Interviewer: The target is a STAS domain-containing protein from the Bacteroidota/Chlorobiota group.

Target sequence: MMVSHQNAKAASIQLGTNVLGGADAVEFSTLVRELGDKGVTTLVIDMSNVQIMNSSGLGMLVASLSTMRKFGGTVKFAAVPEKVQTLLTMTHLNSVFQMYPTTQEALDSQ

Starting binder: SSASEEEAIEIRFDILFFLARAIGDEKAARYVRSQRRRRDDLDEGDRKDLRRLLRVLVKRFAEQQ

Structure prediction before any mutation:
């Protein structure tokens, strides 16, 4: 996972190739909370490298929105692969998350 | 359809549970676990009810914004 700050209020996390929960979900959860503590209110999850995601991976993304909401912020998705879009649609989570073709477009959105 | 449908059912159970916990609805979380425990016995009516519950929990979660 790679973190990039656009400014004090906006950051992005680039996910790895396999998003399957487990120890990665703990690391991800810790990072989201740390960003919220630092004042980030717009978090973009960049999925451009994602090849495999399961329901545990989706679960950690749901939890990230809950965490960011506690800090008065939100979570946006960028570069969502077709297979992940299928998972989101199948679970109706596509109605919960705003999705953008690129991280920069997500960061630039209001 | 059988292997793909079985995978879809398991995914829905996982997400139902994650959403119930994210909302803080322990009754829903217990219900989801109970239905998951008897998954081999679920009929189409049960499955339709679980799909309906998923839509309800997603809506509630979205509205917490």
């Amino acid at each position: 996972m790679m973190v990039s700050h656009q400014n004090a209020k906006a950051a992005s996390i680039q996910l790895g190739t396999n998003v399957l929960g487990g120890a990665d979900a703990v690391e991800f959860s810790t990072l989201v909370r740390e960003l919220g503590d630092k004042g980030v209110t717009t978090l973009v999850i960049d999925m451009s490298n994602v090849q495999i995601m399961n329901s545990s991976g989706l679960g950690m993304l749901v939890a990230s929105l809950s965490t960011m909401r506690k800090f008065g912020g939100t979570v946006k998705f960028a570069a969502v692969p077709e297979k992940v879009q299928t998972l989101l649609t199948m679970t109706h989570l596509n109605s919960v998350f705003q999705m953008y073709p690129t991280t920069q477009e997500a960061l630039d959105s209001q | 359809s059988s292997a793909s449908e079985e995978e879809a059912i398991e995914i829905r159970f996982d997400i139902l549970f994650f959403l119930a916990r994210a909302i803080g609805d322990e009754k829903a979380a217990r219900y989801v676990r109970s239905q998951r425990r008897r998954r081999d016995d679920l009929d189409e009516g049960d499955r339709k009810d679980l799909r309906r519950l998923l839509r309800v929990l997603v809506k509630r979660f979205a509205e917490q914004q």

Designer: All structures and binding effects here are computed estimates, untested by experiment.

Interviewer: Does the A3Y variant retain, exceed or fall short of the starting design's binding?

Designer: It is predicted to exceed it. The binder's Ala3, in a loop, has no steady contact, whereas Tyr3 lies against the target's Thr86 and Met90, and the binder's Ile11 now reaches target Leu87. The large ring probably covers helical surface that a methyl group cannot. This becomes the working design.

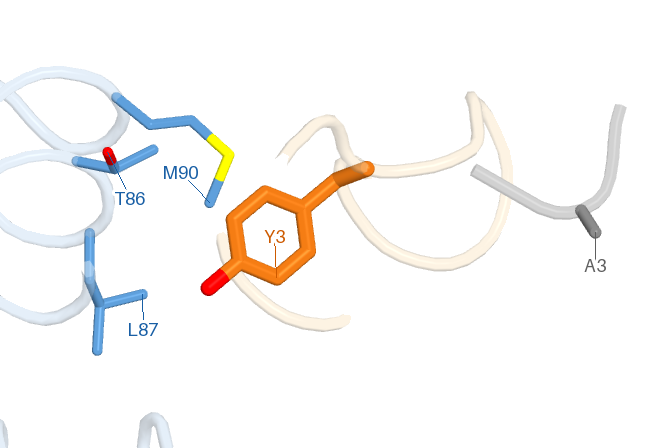
A3Y near target Thr86, Leu87 and Met90, with the old side chain gray, the new one orange and target residues blue. Here and below, any dashes link polar atoms that lie close in one sampled model; a bond that most other predictions lack is treated as absent in the text.

Interviewer: What is the net effect of Y3F?

Designer: No net effect is predicted. Phenylalanine keeps the contacts with the target's Thr86 and Met90 and adds Leu87, suggesting that the ring matters more than the hydroxyl. Tyr3 stays.

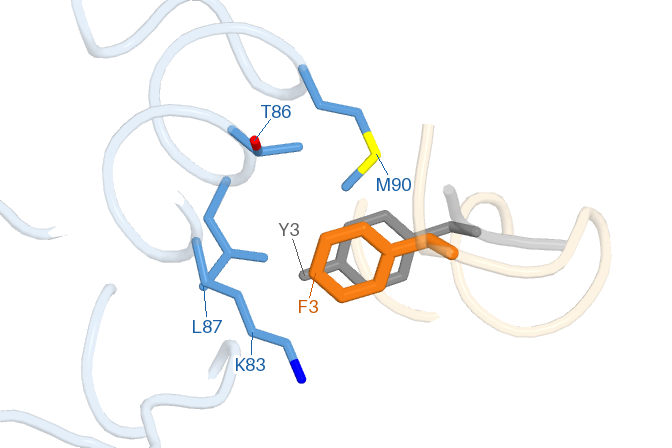
Y3F with target Lys83, Thr86, Leu87 and Met90.

Interviewer: Does Q65Y improve affinity?

Designer: No, predicted affinity drops. Gln65, the binder's last residue, only grazes the target's Arg69. Tyrosine rests against target Leu65 and Arg69 and hydrogen bonds to Thr74 and the Val75 backbone. Those added contacts don't explain the loss, and Gln65 stays.

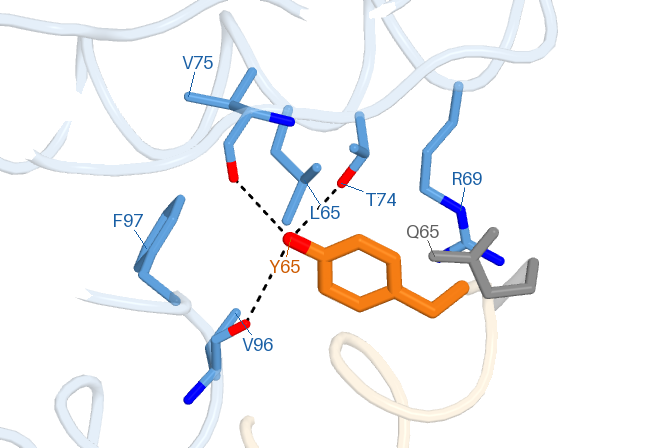
Q65Y with target Leu65, Arg69, Thr74 and Val75.

Interviewer: Verdict on I11L?

Designer: Detrimental, by prediction. Ile11, in the binder's first helix, touches the target's Ser55, Leu87 and Met90. Leucine trades Leu87 for Thr91, while the binder's Tyr3 picks up Leu87. The side chains are equally large and similarly greasy, so isoleucine's shape probably fits better, and it stays.

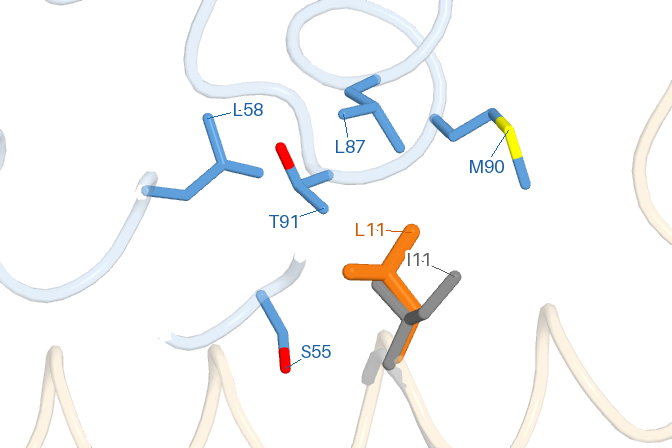
I11L with target Ser55, Leu87, Met90 and Thr91.

Interviewer: Would A22Q raise or lower binding?

Designer: Raise it, according to the prediction. Ala22, in the binder's first helix, skims the target's Val62 and Ser66, and glutamine only skims Ser66, so direct contact doesn't explain the gain.

Elsewhere, the binder's Tyr3 gains target Lys83 and Leu87, and its Arg12 hydrogen bonds to the Met90 backbone. Binder Ile15 loses target Leu93, binder Phe18 loses target Ser56, and binder Phe61 loses a backbone hydrogen bond to target Arg69. The binder may be settling a little differently. Gln22 joins Tyr3 in the working design.

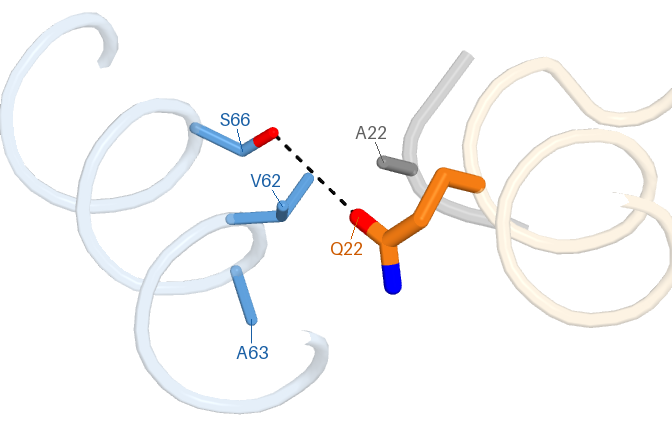
A22Q with target Val62, Ala63 and Ser66.

Interviewer: Would the binder bind better or worse after I11Y?

Designer: Worse, the prediction says. Tyrosine keeps isoleucine's contacts with the target's Leu87 and Met90 and extends to Asn54 and Ser55. Contact with target Leu93 passes from the binder's Val58 to its Ile15. As with leucine, fit seems to count for more than reach, so Ile11 stays.

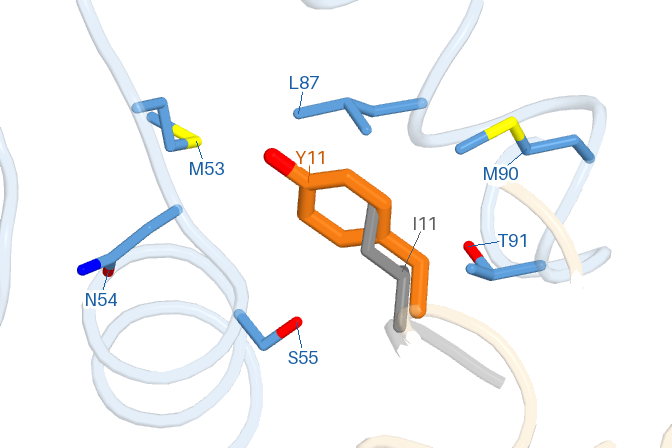
I11Y with target Asn54, Ser55, Leu87 and Met90.

Interviewer: Does R51E retain, exceed or fall short of the working design's binding?

Designer: It is expected to retain it. Arg51, in the binder's third helix, hardly meets the target's loop residue His92. Glutamate leans against it and forms a hydrogen bond, which may gain little because both groups can also bond to water. Arg51 stays.

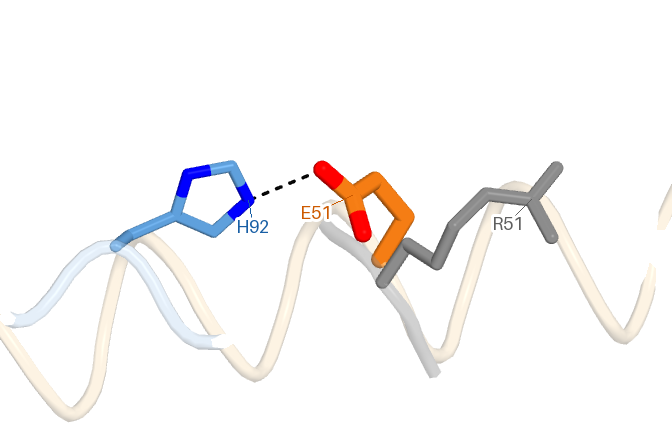
R51E with target His92.

Interviewer: What is the net effect of Q65E?

Designer: A net loss in predicted binding. In the current working design, the binder's Gln65 nestles against the target's Leu65, Ser66 and Arg69, and hydrogen bonds to both the side chain and backbone of Ser66. Glutamate merely brushes Arg69, despite their opposite charges.

Its side chain cannot donate hydrogen bonds as an amide does, which may be why it leaves Ser66. New backbone hydrogen bonds from the binder's Phe61 and Ala62 to target Arg69 evidently don't compensate. Gln65 stays.

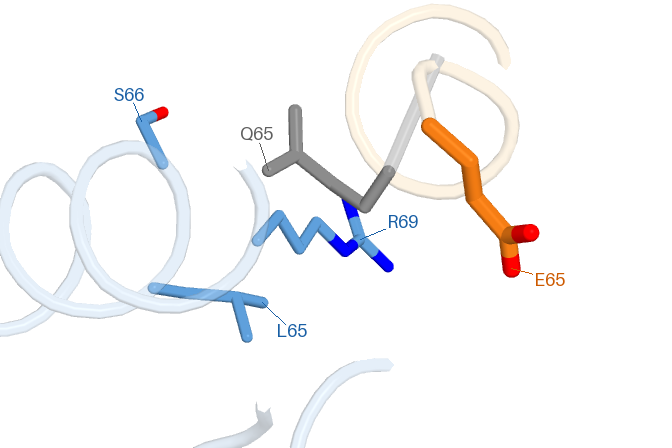
Q65E with target Leu65, Ser66 and Arg69.

Interviewer: Does Y3E improve affinity?

Designer: No, computed affinity drops. The binder's Tyr3 spans the target's Lys83, Thr86, Leu87 and Met90, while glutamate finds no lasting partner, not even the lysine. A charged group is probably a poor cover for this largely nonpolar patch. Tyr3 stays.

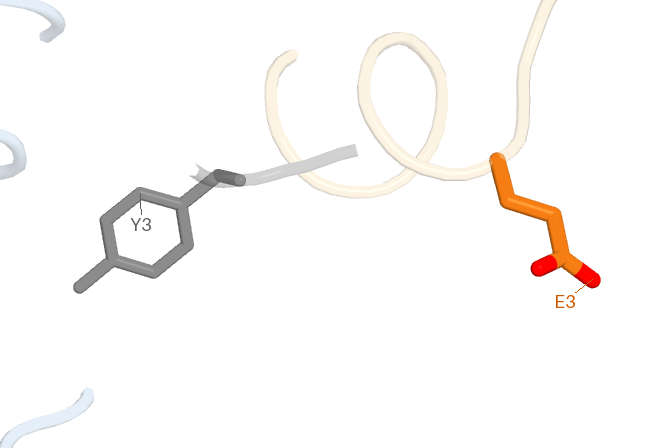
Y3E, with the old binder laid onto the new pose and no target residue close enough to draw.

Interviewer: Verdict on Q65N?

Designer: Neutral, as modeled. The shorter amide still touches the target's Leu65 and Ser66 and keeps a hydrogen bond to Ser66, while its contact with Arg69 becomes a backbone hydrogen bond. Together with the tyrosine and glutamate variants, this suggests the site prefers a neutral amide. Gln65 stays.

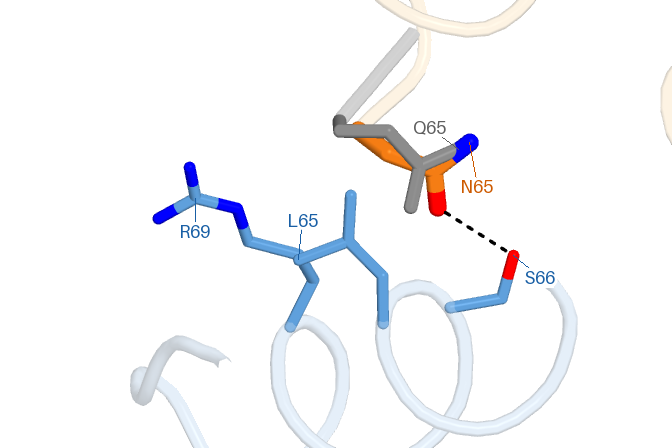
Q65N with target Leu65, Ser66 and Arg69.

Interviewer: Would K27R raise or lower binding?

Designer: Neither; predicted binding is about unchanged. Position 27 is in the binder's second helix, where neither side chain steadily reaches the target, and the mutation preserves the positive charge. Lys27 stays.

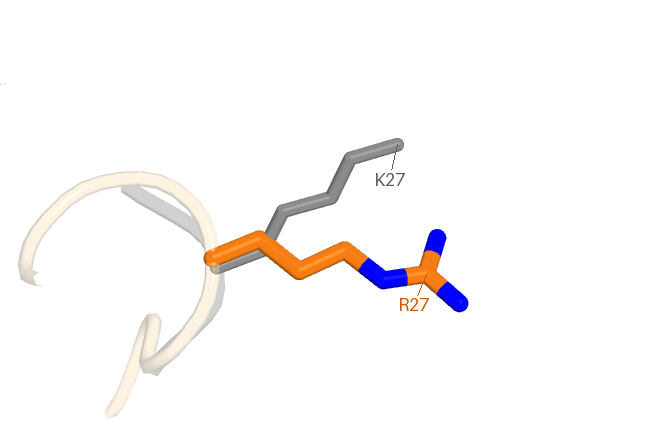
K27R, with no target residue close enough to draw.

Interviewer: Better or worse after R55P?

Designer: Neither, it is predicted to be similar. Arginine and proline both touch the target's His92 from the binder's third helix, so that contact apparently needs no positive charge. Proline generally strains a helix, though no penalty shows in this outcome. Arg55 stays.

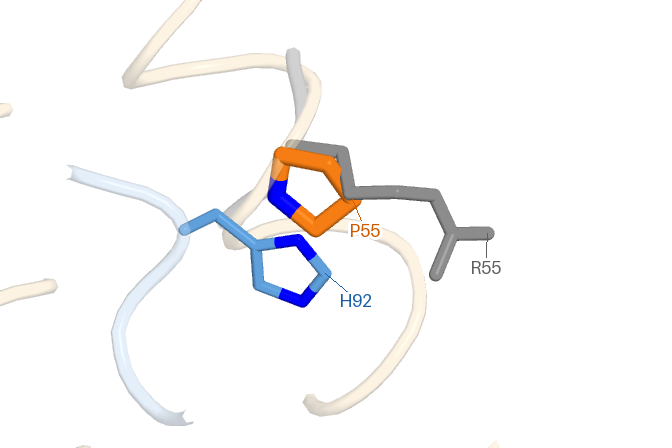
R55P with target His92.

Interviewer: Does R12K retain, exceed or fall short of the working design's binding?

Designer: It retains it in the prediction. Arg12, in the binder's first helix, hydrogen bonds to the backbone of the target's Met90, while lysine simply lies against that residue. The bond appears dispensable, at least with another long, positive side chain there. Arg12 stays.

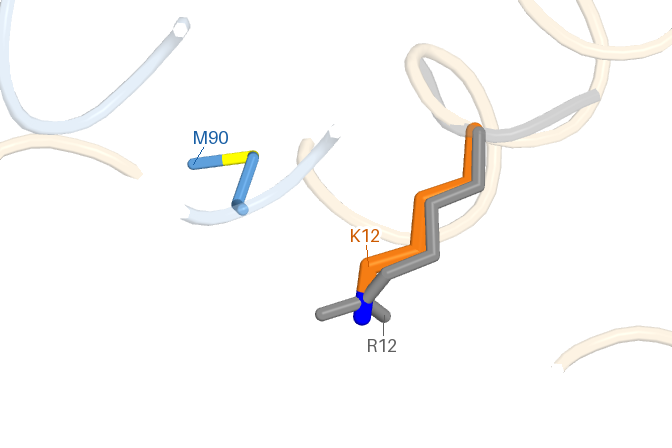
R12K with target Met90.

Interviewer: What is the net effect of F18I?

Designer: No net effect in the computed binding. Phe18, in the binder's first helix, covers the target's Gly59, Val62 and Ala63. Isoleucine keeps only Gly59, and the binder's Gln22 takes up Ala63. Binder residues Tyr3, Val58 and Gln65 also lose contact with target Lys83, Leu93 and Ser66, respectively. A smaller hydrophobic side chain seems sufficient, though the contacts don't show why these losses cost so little. Phe18 stays.

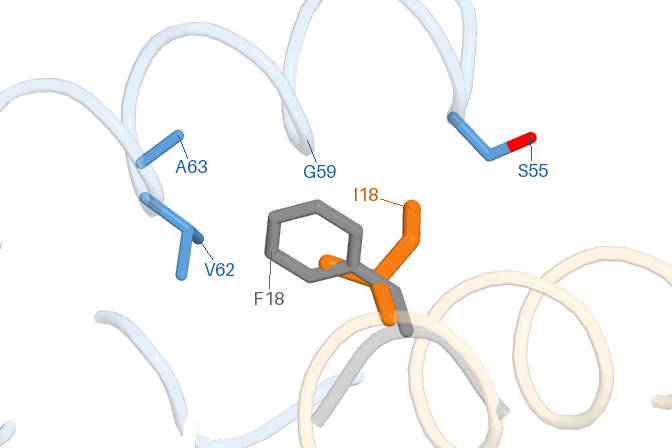
F18I with target Gly59, Val62 and Ala63.

Interviewer: Does F61M improve affinity?

Designer: No, predicted affinity drops sharply. Phe61, in the binder's third helix, sits against the target's Val62. Methionine keeps that contact and adds target Leu65, Val96 and a backbone hydrogen bond to Arg69. However, the binder's Gln65 loses its snug fit against target Ser66 and its hydrogen bond to that backbone. The rigid ring may position the binder's tail in a way a flexible chain cannot. Phe61 stays.

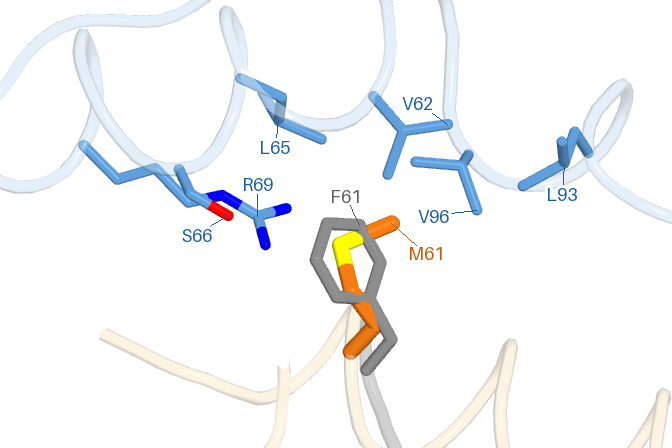
F61M with target Val62, Leu65, Ser66, Arg69 and Val96.

Interviewer: Verdict on Y3Q?

Designer: Strongly detrimental, by prediction. Glutamine loses the ring's hold on the target's Lys83, Thr86, Leu87 and Met90, with only a new contact between binder Ala8 and target Met90 in return. Since glutamine is neutral, the missing ring probably explains the glutamate result better than charge does. Tyr3 stays.

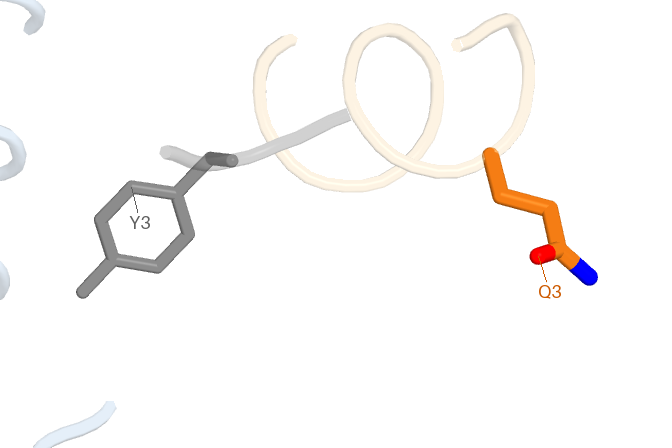
Y3Q, with the old binder laid onto the new pose and no target residue close enough to draw.

Interviewer: Would F61I raise or lower binding?

Designer: Lower it, in the prediction. Isoleucine still touches the target's Val62. It and the binder's Ala62 gain backbone hydrogen bonds to target Arg69, and binder Gln22 reaches target Ala63. But the binder's Gln65 loses target Leu65 and its hydrogen bonds to Ser66. As with methionine, removing the ring seems to unsettle the tail, so Phe61 stays.

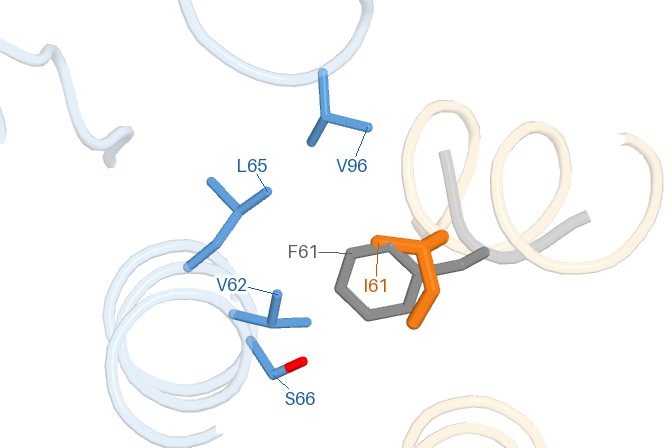
F61I with target Val62, Leu65, Ser66 and Val96.

Interviewer: Better or worse after L19I?

Designer: Neither, it is expected to be similar. Leu19, in the binder's first helix, only grazes the target's Val62, and isoleucine grazes both Val62 and Leu93. Such light contact probably leaves room for either shape. Leu19 stays.

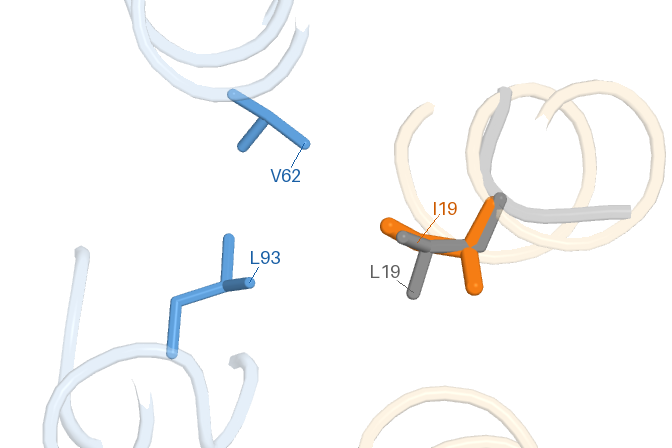
L19I with target Val62 and Leu93.

Interviewer: Does E5P retain, exceed or fall short of the working design's binding?

Designer: It is predicted to retain it. Neither residue has a steady target contact, and position 5 is near the start of the binder's first helix, where proline is often tolerated. Glu5 stays.

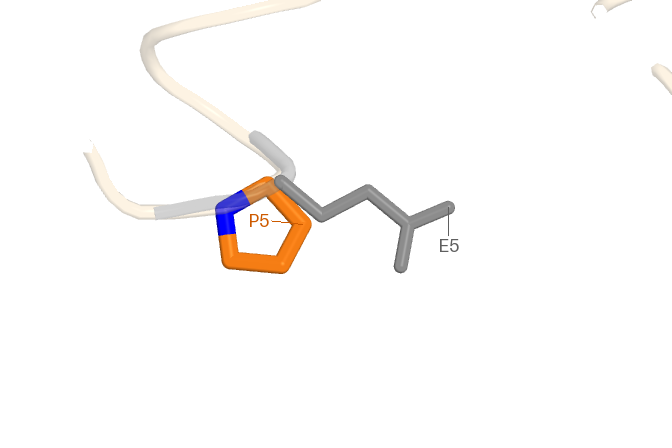
E5P, with no target residue close enough to draw.

Interviewer: Which design comes out best overall?

Designer: The one carrying A3Y and A22Q. It is predicted to bind far better than the start, and its interface is modeled with confidence.

Final binder: SSYSEEEAIEIRFDILFFLARQIGDEKAARYVRSQRRRRDDLDEGDRKDLRRLLRVLVKRFAEQQ

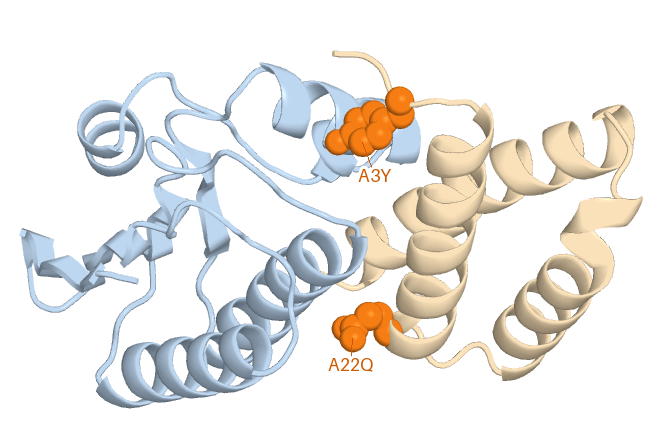
The final complex, with the target pale blue, the binder pale orange and the side chains changed by A3Y and A22Q as orange spheres.

Interviewer: What does this target want from a binder?

Designer: The predictions favor an aromatic ring at binder position 3, over the target's Thr86, Leu87 and Met90, with isoleucine at 11 alongside. At the other end, they favor phenylalanine at 61 against target Val62 and a neutral amide at 65 bonding to target Ser66. Glutamine beats alanine at 22, apparently indirectly, and position 18 accepts phenylalanine or isoleucine.

The binder's Asp14 bonds to target Ser55, its Ile15 meets target Ser55, Leu58 and Thr91, and its Leu54 and Val58 flank target His92, though no variant tests those positions. Binder positions 5, 12, 19, 27, 51 and 55 tolerate the mutations tried.

The predictions argue against glutamate or glutamine at 3, leucine or tyrosine at 11, methionine or isoleucine at 61, and tyrosine or glutamate at 65. Several of those add contacts yet lower predicted binding, so a new contact is best judged together with what shifts around it.